# Nanobody design against an SMI1/KNR4 family protein

A glutamate at the start of a strand was the most distinctive residue of this site, on an SMI1/KNR4 family protein from Pseudomonadota. The surrounding surface mixed acidic side chains with hydrophobic ones. All structures and binding outcomes described here were computed, and none came from an assay.

Target sequence: MTIQGLVNVLTPPGSPFESGHGKRWPKFEGEIAFPADYIEFINVYGSGRIADFVVIFNPFSNDEGTNFFEQFKQVLEDFRFLEASGGCYNYVVYPEAEGLIPVGVTDNGDYLFWVFDADINSDEWLTAMVSARSPEAEYFNCGLGRLLESVLSGEVKAKSLPDCFPGLIDFEPL

Starting nanobody (VHH, 113 residues): QVQLQESGGGLVQPGGSLRLSCAASGTDISTSSMGWYRQAPGKERELVASILSAGITRYAESVEGRFTISRDNVKNTLYLQMNSLKPEDTAMYYCRDRRRDSWGQGTQVTVSS

Residues were numbered sequentially along each chain, with no antibody numbering scheme. In each round, a script chose changes and applied them to the running best.

## CDR2 and the CDR3 arginine at position 98

Round 1 made I56H and R58Y in CDR2, and predicted binding under these changes was impaired. Neither the starting design nor the variant could be placed reliably on the target, so no contacts explained the result. The starting design remained the running best.

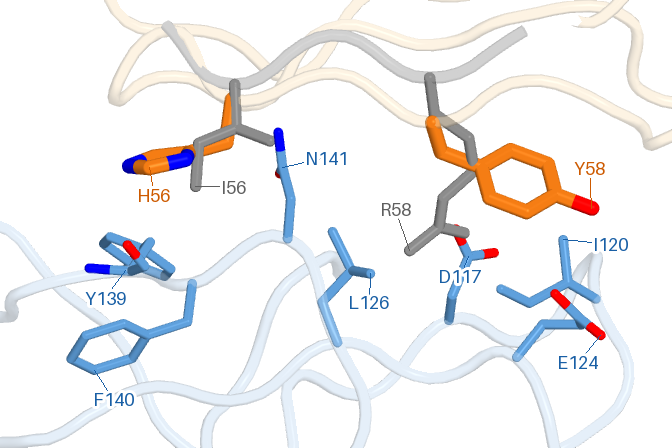
I56H and R58Y near target E124, L126, Y139 and N141, with old side chains gray, new ones orange and target residues blue. In every panel, a dashed line is a polar contact in that particular model; the text goes by what most predictions agree on, which may be fewer bonds.

Round 2 paired I56M in CDR2 with R98H in CDR3, and the prediction flagged it as probably looser than the running best. A branched side chain became more flexible, and a positive one became mostly neutral. There was still no dependable pose to interpret, and both changes were dropped.

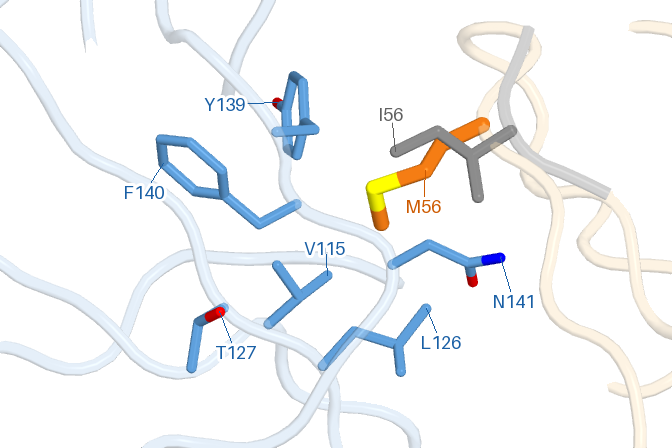
I56M with target V115, L126, Y139, F140 and N141.

When round 3 made L52Y and A54P in CDR2, predicted binding went up sharply. The nanobody now had a defined position on the target. Y52 lay against target E98, D117 and L126 and formed a hydrogen bond to that aspartate, while P54 rested on target Y139.

Tyrosine offers a broad ring with a polar tip, which plausibly suited this mixed surface. Proline can sit against an aromatic ring and also restrains a loop. The changes arrived together, so neither could take the credit alone, and both were carried forward.

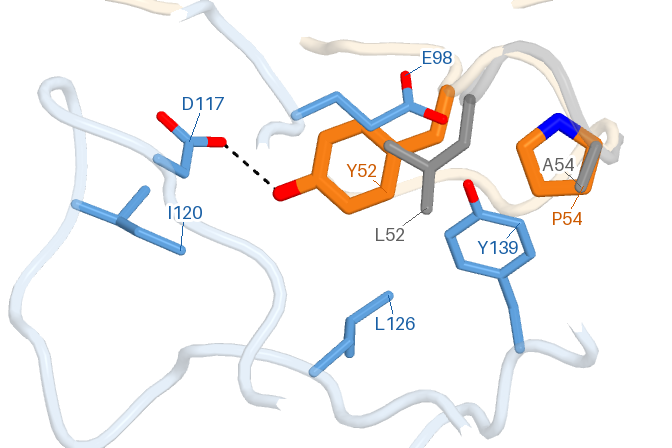
L52Y and A54P with target E98, D117, L126 and Y139.

## CDR1 and CDR2 around target E98

Round 4 introduced D28I and S33F in CDR1 and D101N in CDR3, and the variant's predicted affinity increased. S33 had touched only target E98, whereas the larger F33 also reached target A97. Elsewhere, binder R58 gained a hydrogen bond to target N141, and framework Y37 lost its packing against target D119.

Binder positions 28 and 101 made no consistent contact before or after, although removing their negative charges may have eased the approach to an acidic site. That effect could not be separated from the new ring's. All three changes entered the running best.

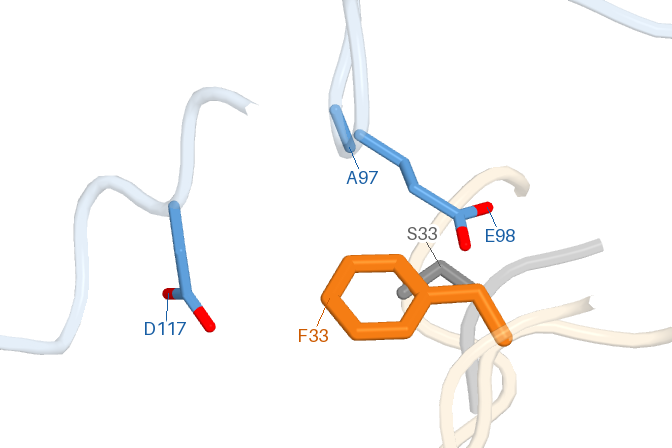
S33F with target A97, E98 and D117.

With Y52L, P54V and T57P in round 5, modelled binding came out much weaker than for the running best. Y52 had contacted target E98, V115 and L126 and hydrogen-bonded to target D117, but leucine kept only the glutamate contact. V54 still met target Y139, while P57 lost the threonine's glancing touch on target N141.

Binder F33 gained contact with target D117, but I56 came away from target L126 and R58 lost its bond to target N141. This suggested a wider loosening of CDR2, and the changes were discarded.

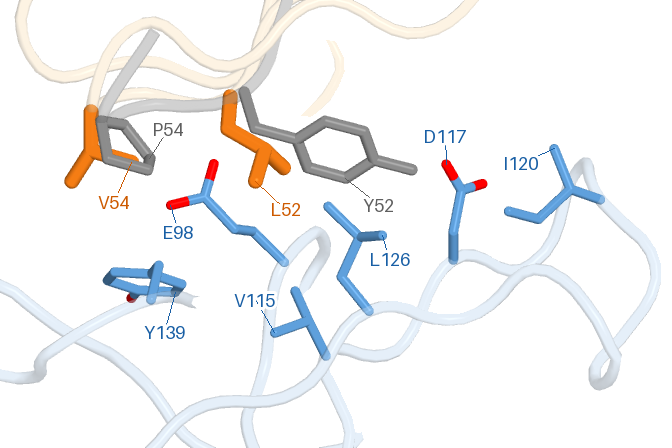
Y52L and P54V with target E98, V115, D117, L126 and Y139.

Following T31E, Y52L and R98K in round 6, the target was predicted to be bound worse than by the running best. L52 again reached only target E98, F33 again picked up target D117, and R58 lost its bond to target N141. E31, like the threonine before it, had no lasting contact, and K98 preserved the arginine's salt bridges to target D117 and D119. The missing tyrosine was therefore the likeliest cause, though it was not isolated. Nothing was kept.

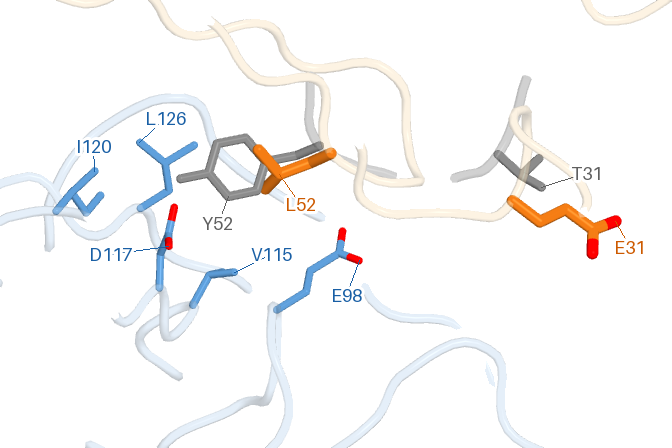
Y52L and T31E with target E98, V115, D117 and L126.

## CDR2 and CDR3 at the target's acidic side chains

Round 7 combined I56Y, R58H and R98F, and computed binding under these changes was severely impaired. In the running best, I56 had nestled against target L126, Y139, F140 and N141. R58 had held target E124 by a salt bridge and a hydrogen bond to its backbone, and R98 had paired with target D117 and D119.

The variant had no reliable pose and was set aside. Losing two positive charges opposite carboxylates was a plausible cause, as was crowding at binder position 56.

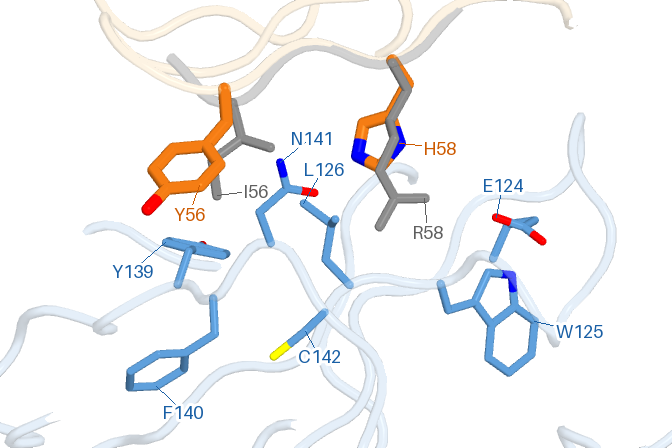
I56Y and R58H, overlaid on the earlier design's pose, with target E124, L126, Y139 and N141.

Round 8 made Y52L and R98K, and the prediction flagged the pair as probably far looser than the running best. L52 retained only target E98, while K98 kept both aspartate salt bridges. Binder F33 and Y37 gained packing on target D117 and D119 respectively, and R58 lost its bond to target N141.

This variant, also dropped, differed from that of round 6 only in lacking T31E. Its larger setback hinted that E31 helped, for reasons the contacts did not show.

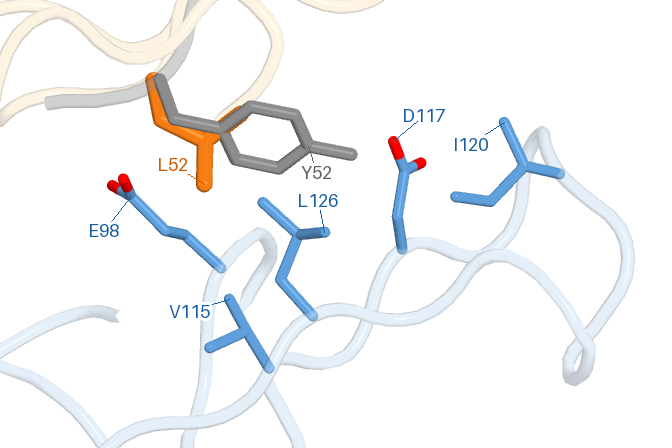
Y52L with target E98, V115, D117, I120 and L126.

When round 9 made P54R, R58N and R99K, predicted binding went down steeply. The changes replaced the proline on target Y139, the arginine holding target E124, and a CDR3 arginine that had lain against target V92 and formed a salt bridge with target E98. No trustworthy pose remained. Lysine conserved the charge at position 99, so the CDR2 changes seemed more suspect, but that was only an inference. The running best stood.

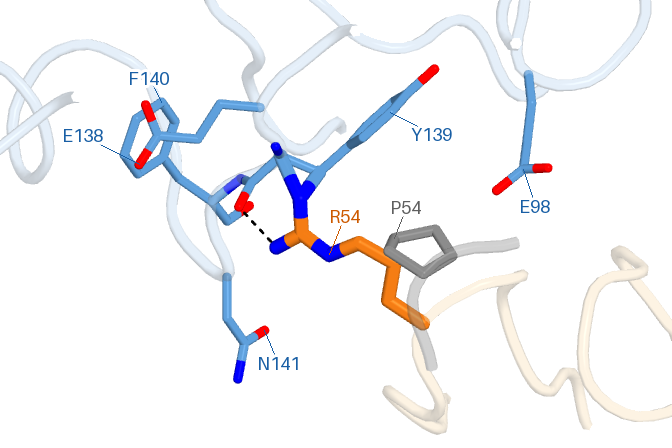
P54R with target E98, E138, Y139, F140 and N141.

## The packing positions 33, 52 and 56

Round 10 brought F33Y and I56G, and the variant's computed affinity decreased greatly. F33 had covered target A97 and E98, and I56 had filled the patch around target L126 and Y139. The variant could not be positioned with confidence and was not retained. Glycine would remove that packing and make CDR2 more flexible, although a cost from the added hydroxyl at position 33 could not be excluded.

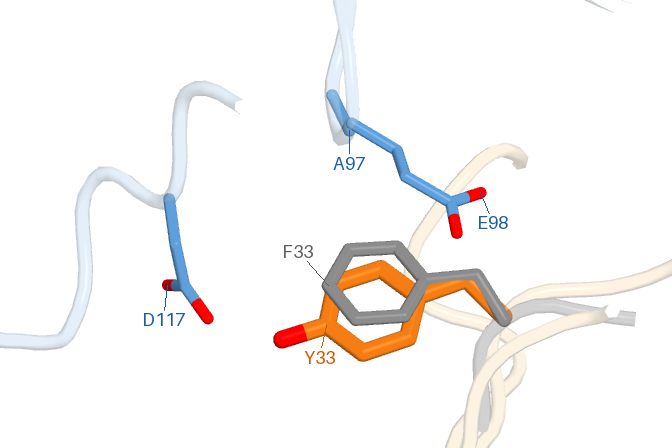
F33Y, overlaid on the earlier design's pose, with target A97, E98 and D117.

With F33Y, Y52R and I56Y in round 11, predicted binding came out far weaker than for the running best. The pose was again too uncertain to read. Arginine might seem a natural partner for target E98 and D117, but Y52 had also covered the hydrophobic target residues V115 and L126, which a charged group would probably suit less well. Either new tyrosine could also have contributed, and none of the changes was kept.

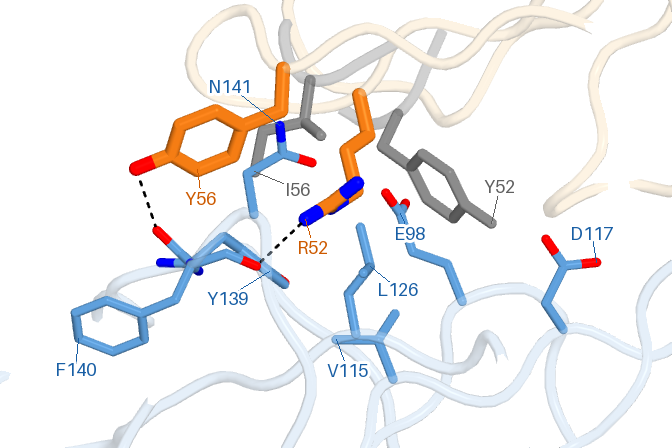
Y52R and I56Y with target E98, V115, D117, L126 and Y139.

## CDR1, CDR3 and the target's aspartate loop

Following T31E, S32T and R98K in round 12, the target was predicted to be bound better than by the running best. Binder positions 31 and 32 had no persistent contacts in either design, and K98 kept the salt bridges to target D117 and D119. F33 gained packing on target D117 and Y37 on target D119, while Y52 lost its hydrogen bond to target D117.

The same packing gains had appeared in round 8, so they were not a sufficient explanation. A subtle reshaping of CDR1 with the Y52 ring still in place was one possibility. All three changes were carried forward, with no single one credited.

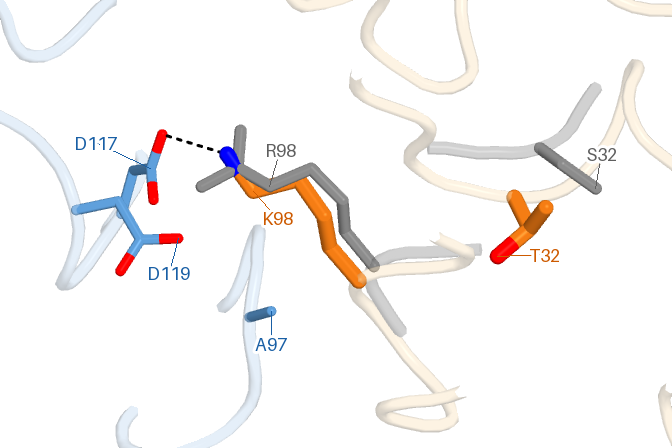
R98K and S32T with target A97, D117 and D119.

## The target's strands and their charged rim

Round 13 made Y52N, I56Y and R99W, and modelled binding under these changes was heavily impaired. The variant had no dependable pose. Asparagine was probably too small to span target E98, V115 and L126 as Y52 had, and tryptophan could not replace the salt bridge from R99 to target E98. Tyrosine may also have been too bulky where I56 had met target L126, Y139 and N141. The changes were rejected.

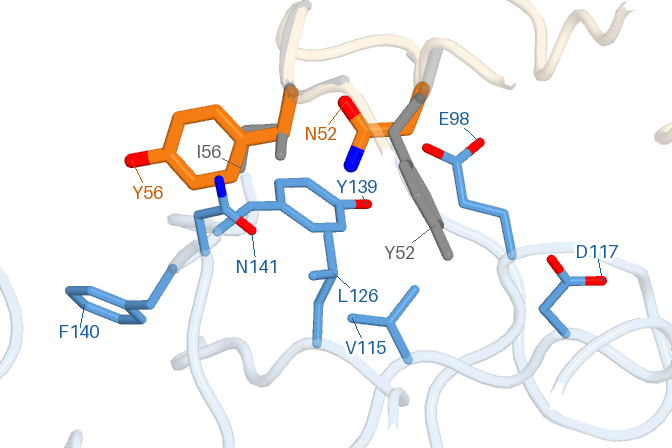
I56Y and Y52N, overlaid on the earlier design's pose, with target E98, V115, L126, Y139 and N141.

Round 14 paired R58V with R96Y, and the prediction flagged it as probably much looser than the running best. R58 had gripped target E124 and leaned on target L126, while R96 in CDR3 had formed a salt bridge with target D119. Neither neutral replacement could supply those ion pairs, which may explain why no clear pose emerged. Both arginines stayed.

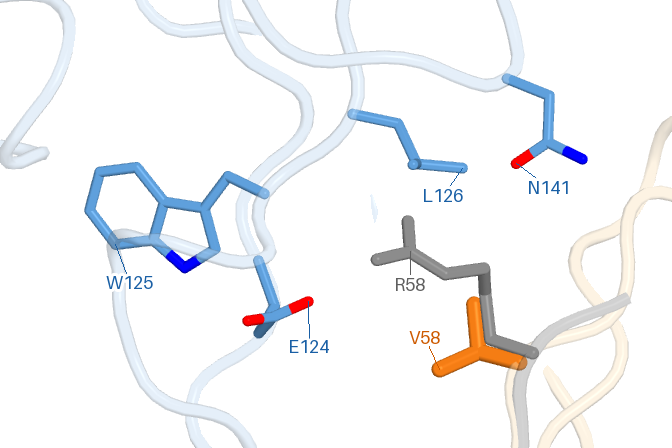
R58V with target E124, W125, L126 and N141.

When round 15 made S53K and K98M, predicted binding went down by a wide margin. S53 had hydrogen-bonded to target E98 through both backbone and side chain, and K98 had bridged target D117 and D119. The variant could not be placed reliably and was dropped. Methionine has roughly lysine's reach without its charge, and a lysine at position 53 was probably too long to reproduce the serine's close hydrogen bonding.

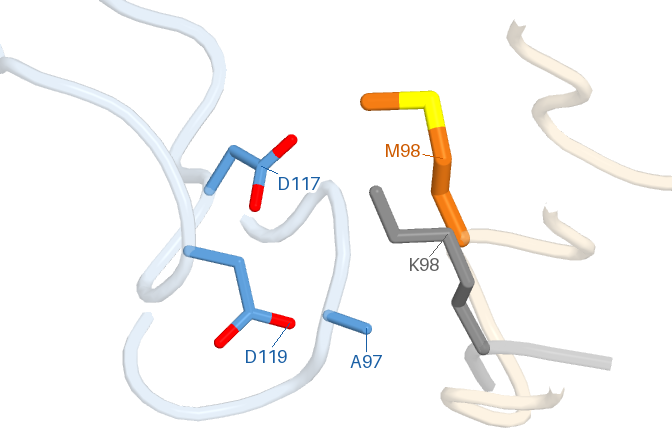
K98M with target A97, D117 and D119.

Round 16 combined F33L, Y52K and K98G, and the variant's predicted affinity decreased greatly. It removed both rings that had lain against target E98, along with the lysine paired with target D117 and D119. With no credible pose, the loss could not be divided between packing and charge. The running best was unchanged.

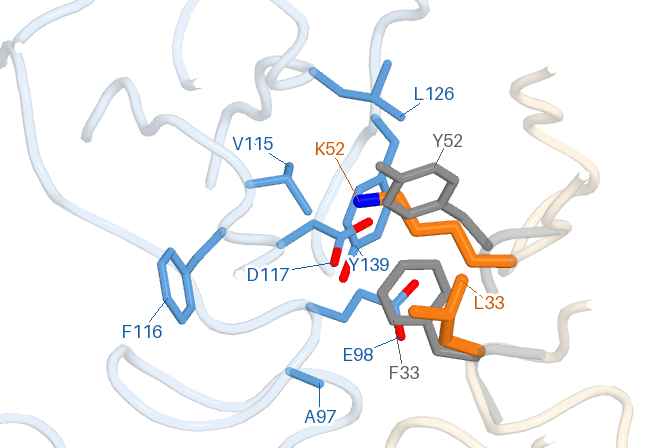
Y52K and F33L, overlaid on the earlier design's pose, with target A97, E98, V115, D117 and L126.

## The whole interface

The best design overall came from round 12 and carried D28I, T31E, S32T, S33F, L52Y, A54P, R98K and D101N. It was predicted to bind far better than the start, with a confidently modelled interface.

Final sequence: QVQLQESGGGLVQPGGSLRLSCAASGTIISETFMGWYRQAPGKERELVASIYSPGITRYAESVEGRFTISRDNVKNTLYLQMNSLKPEDTAMYYCRDKRRNSWGQGTQVTVSS

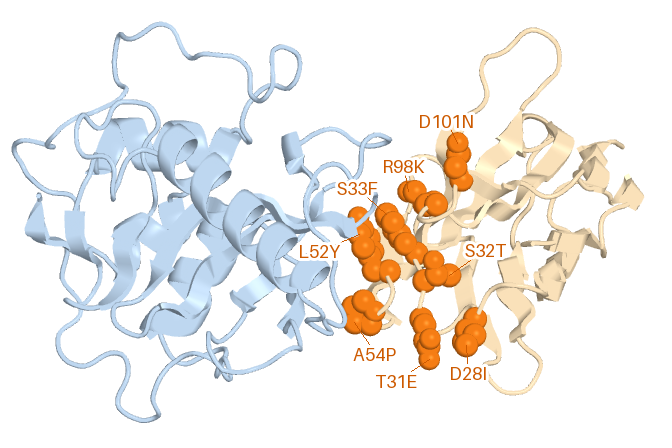
The final complex, with the target pale blue, the binder pale orange and side chains that differ from the start as orange spheres.

The predictions favored a binder that surrounded target E98, using aromatic rings at positions 33 and 52, a small hydrogen-bonding serine at 53 and an arginine at 99. The Y52 ring, which also covered target V115 and L126, appeared to matter more than its hydrogen bond. Next to it, the preferred designs had compact nonpolar side chains, with P54 on target Y139 and I56 against target L126, Y139 and N141.

They also favored positive charge opposite the other carboxylates: R58 for target E124, R96 for target D119, and lysine or arginine at 98 for target D117 and D119. Framework Y37 added packing and a hydrogen bond at target D119.

Because every round bundled changes, the cautions applied to combinations. The predictions disfavored variants that replaced Y52 with leucine, asparagine or a basic residue, put glycine or a ring at 56, placed long basic side chains at 53 or 54, or removed the positive charge at 58, 96, 98 or 99.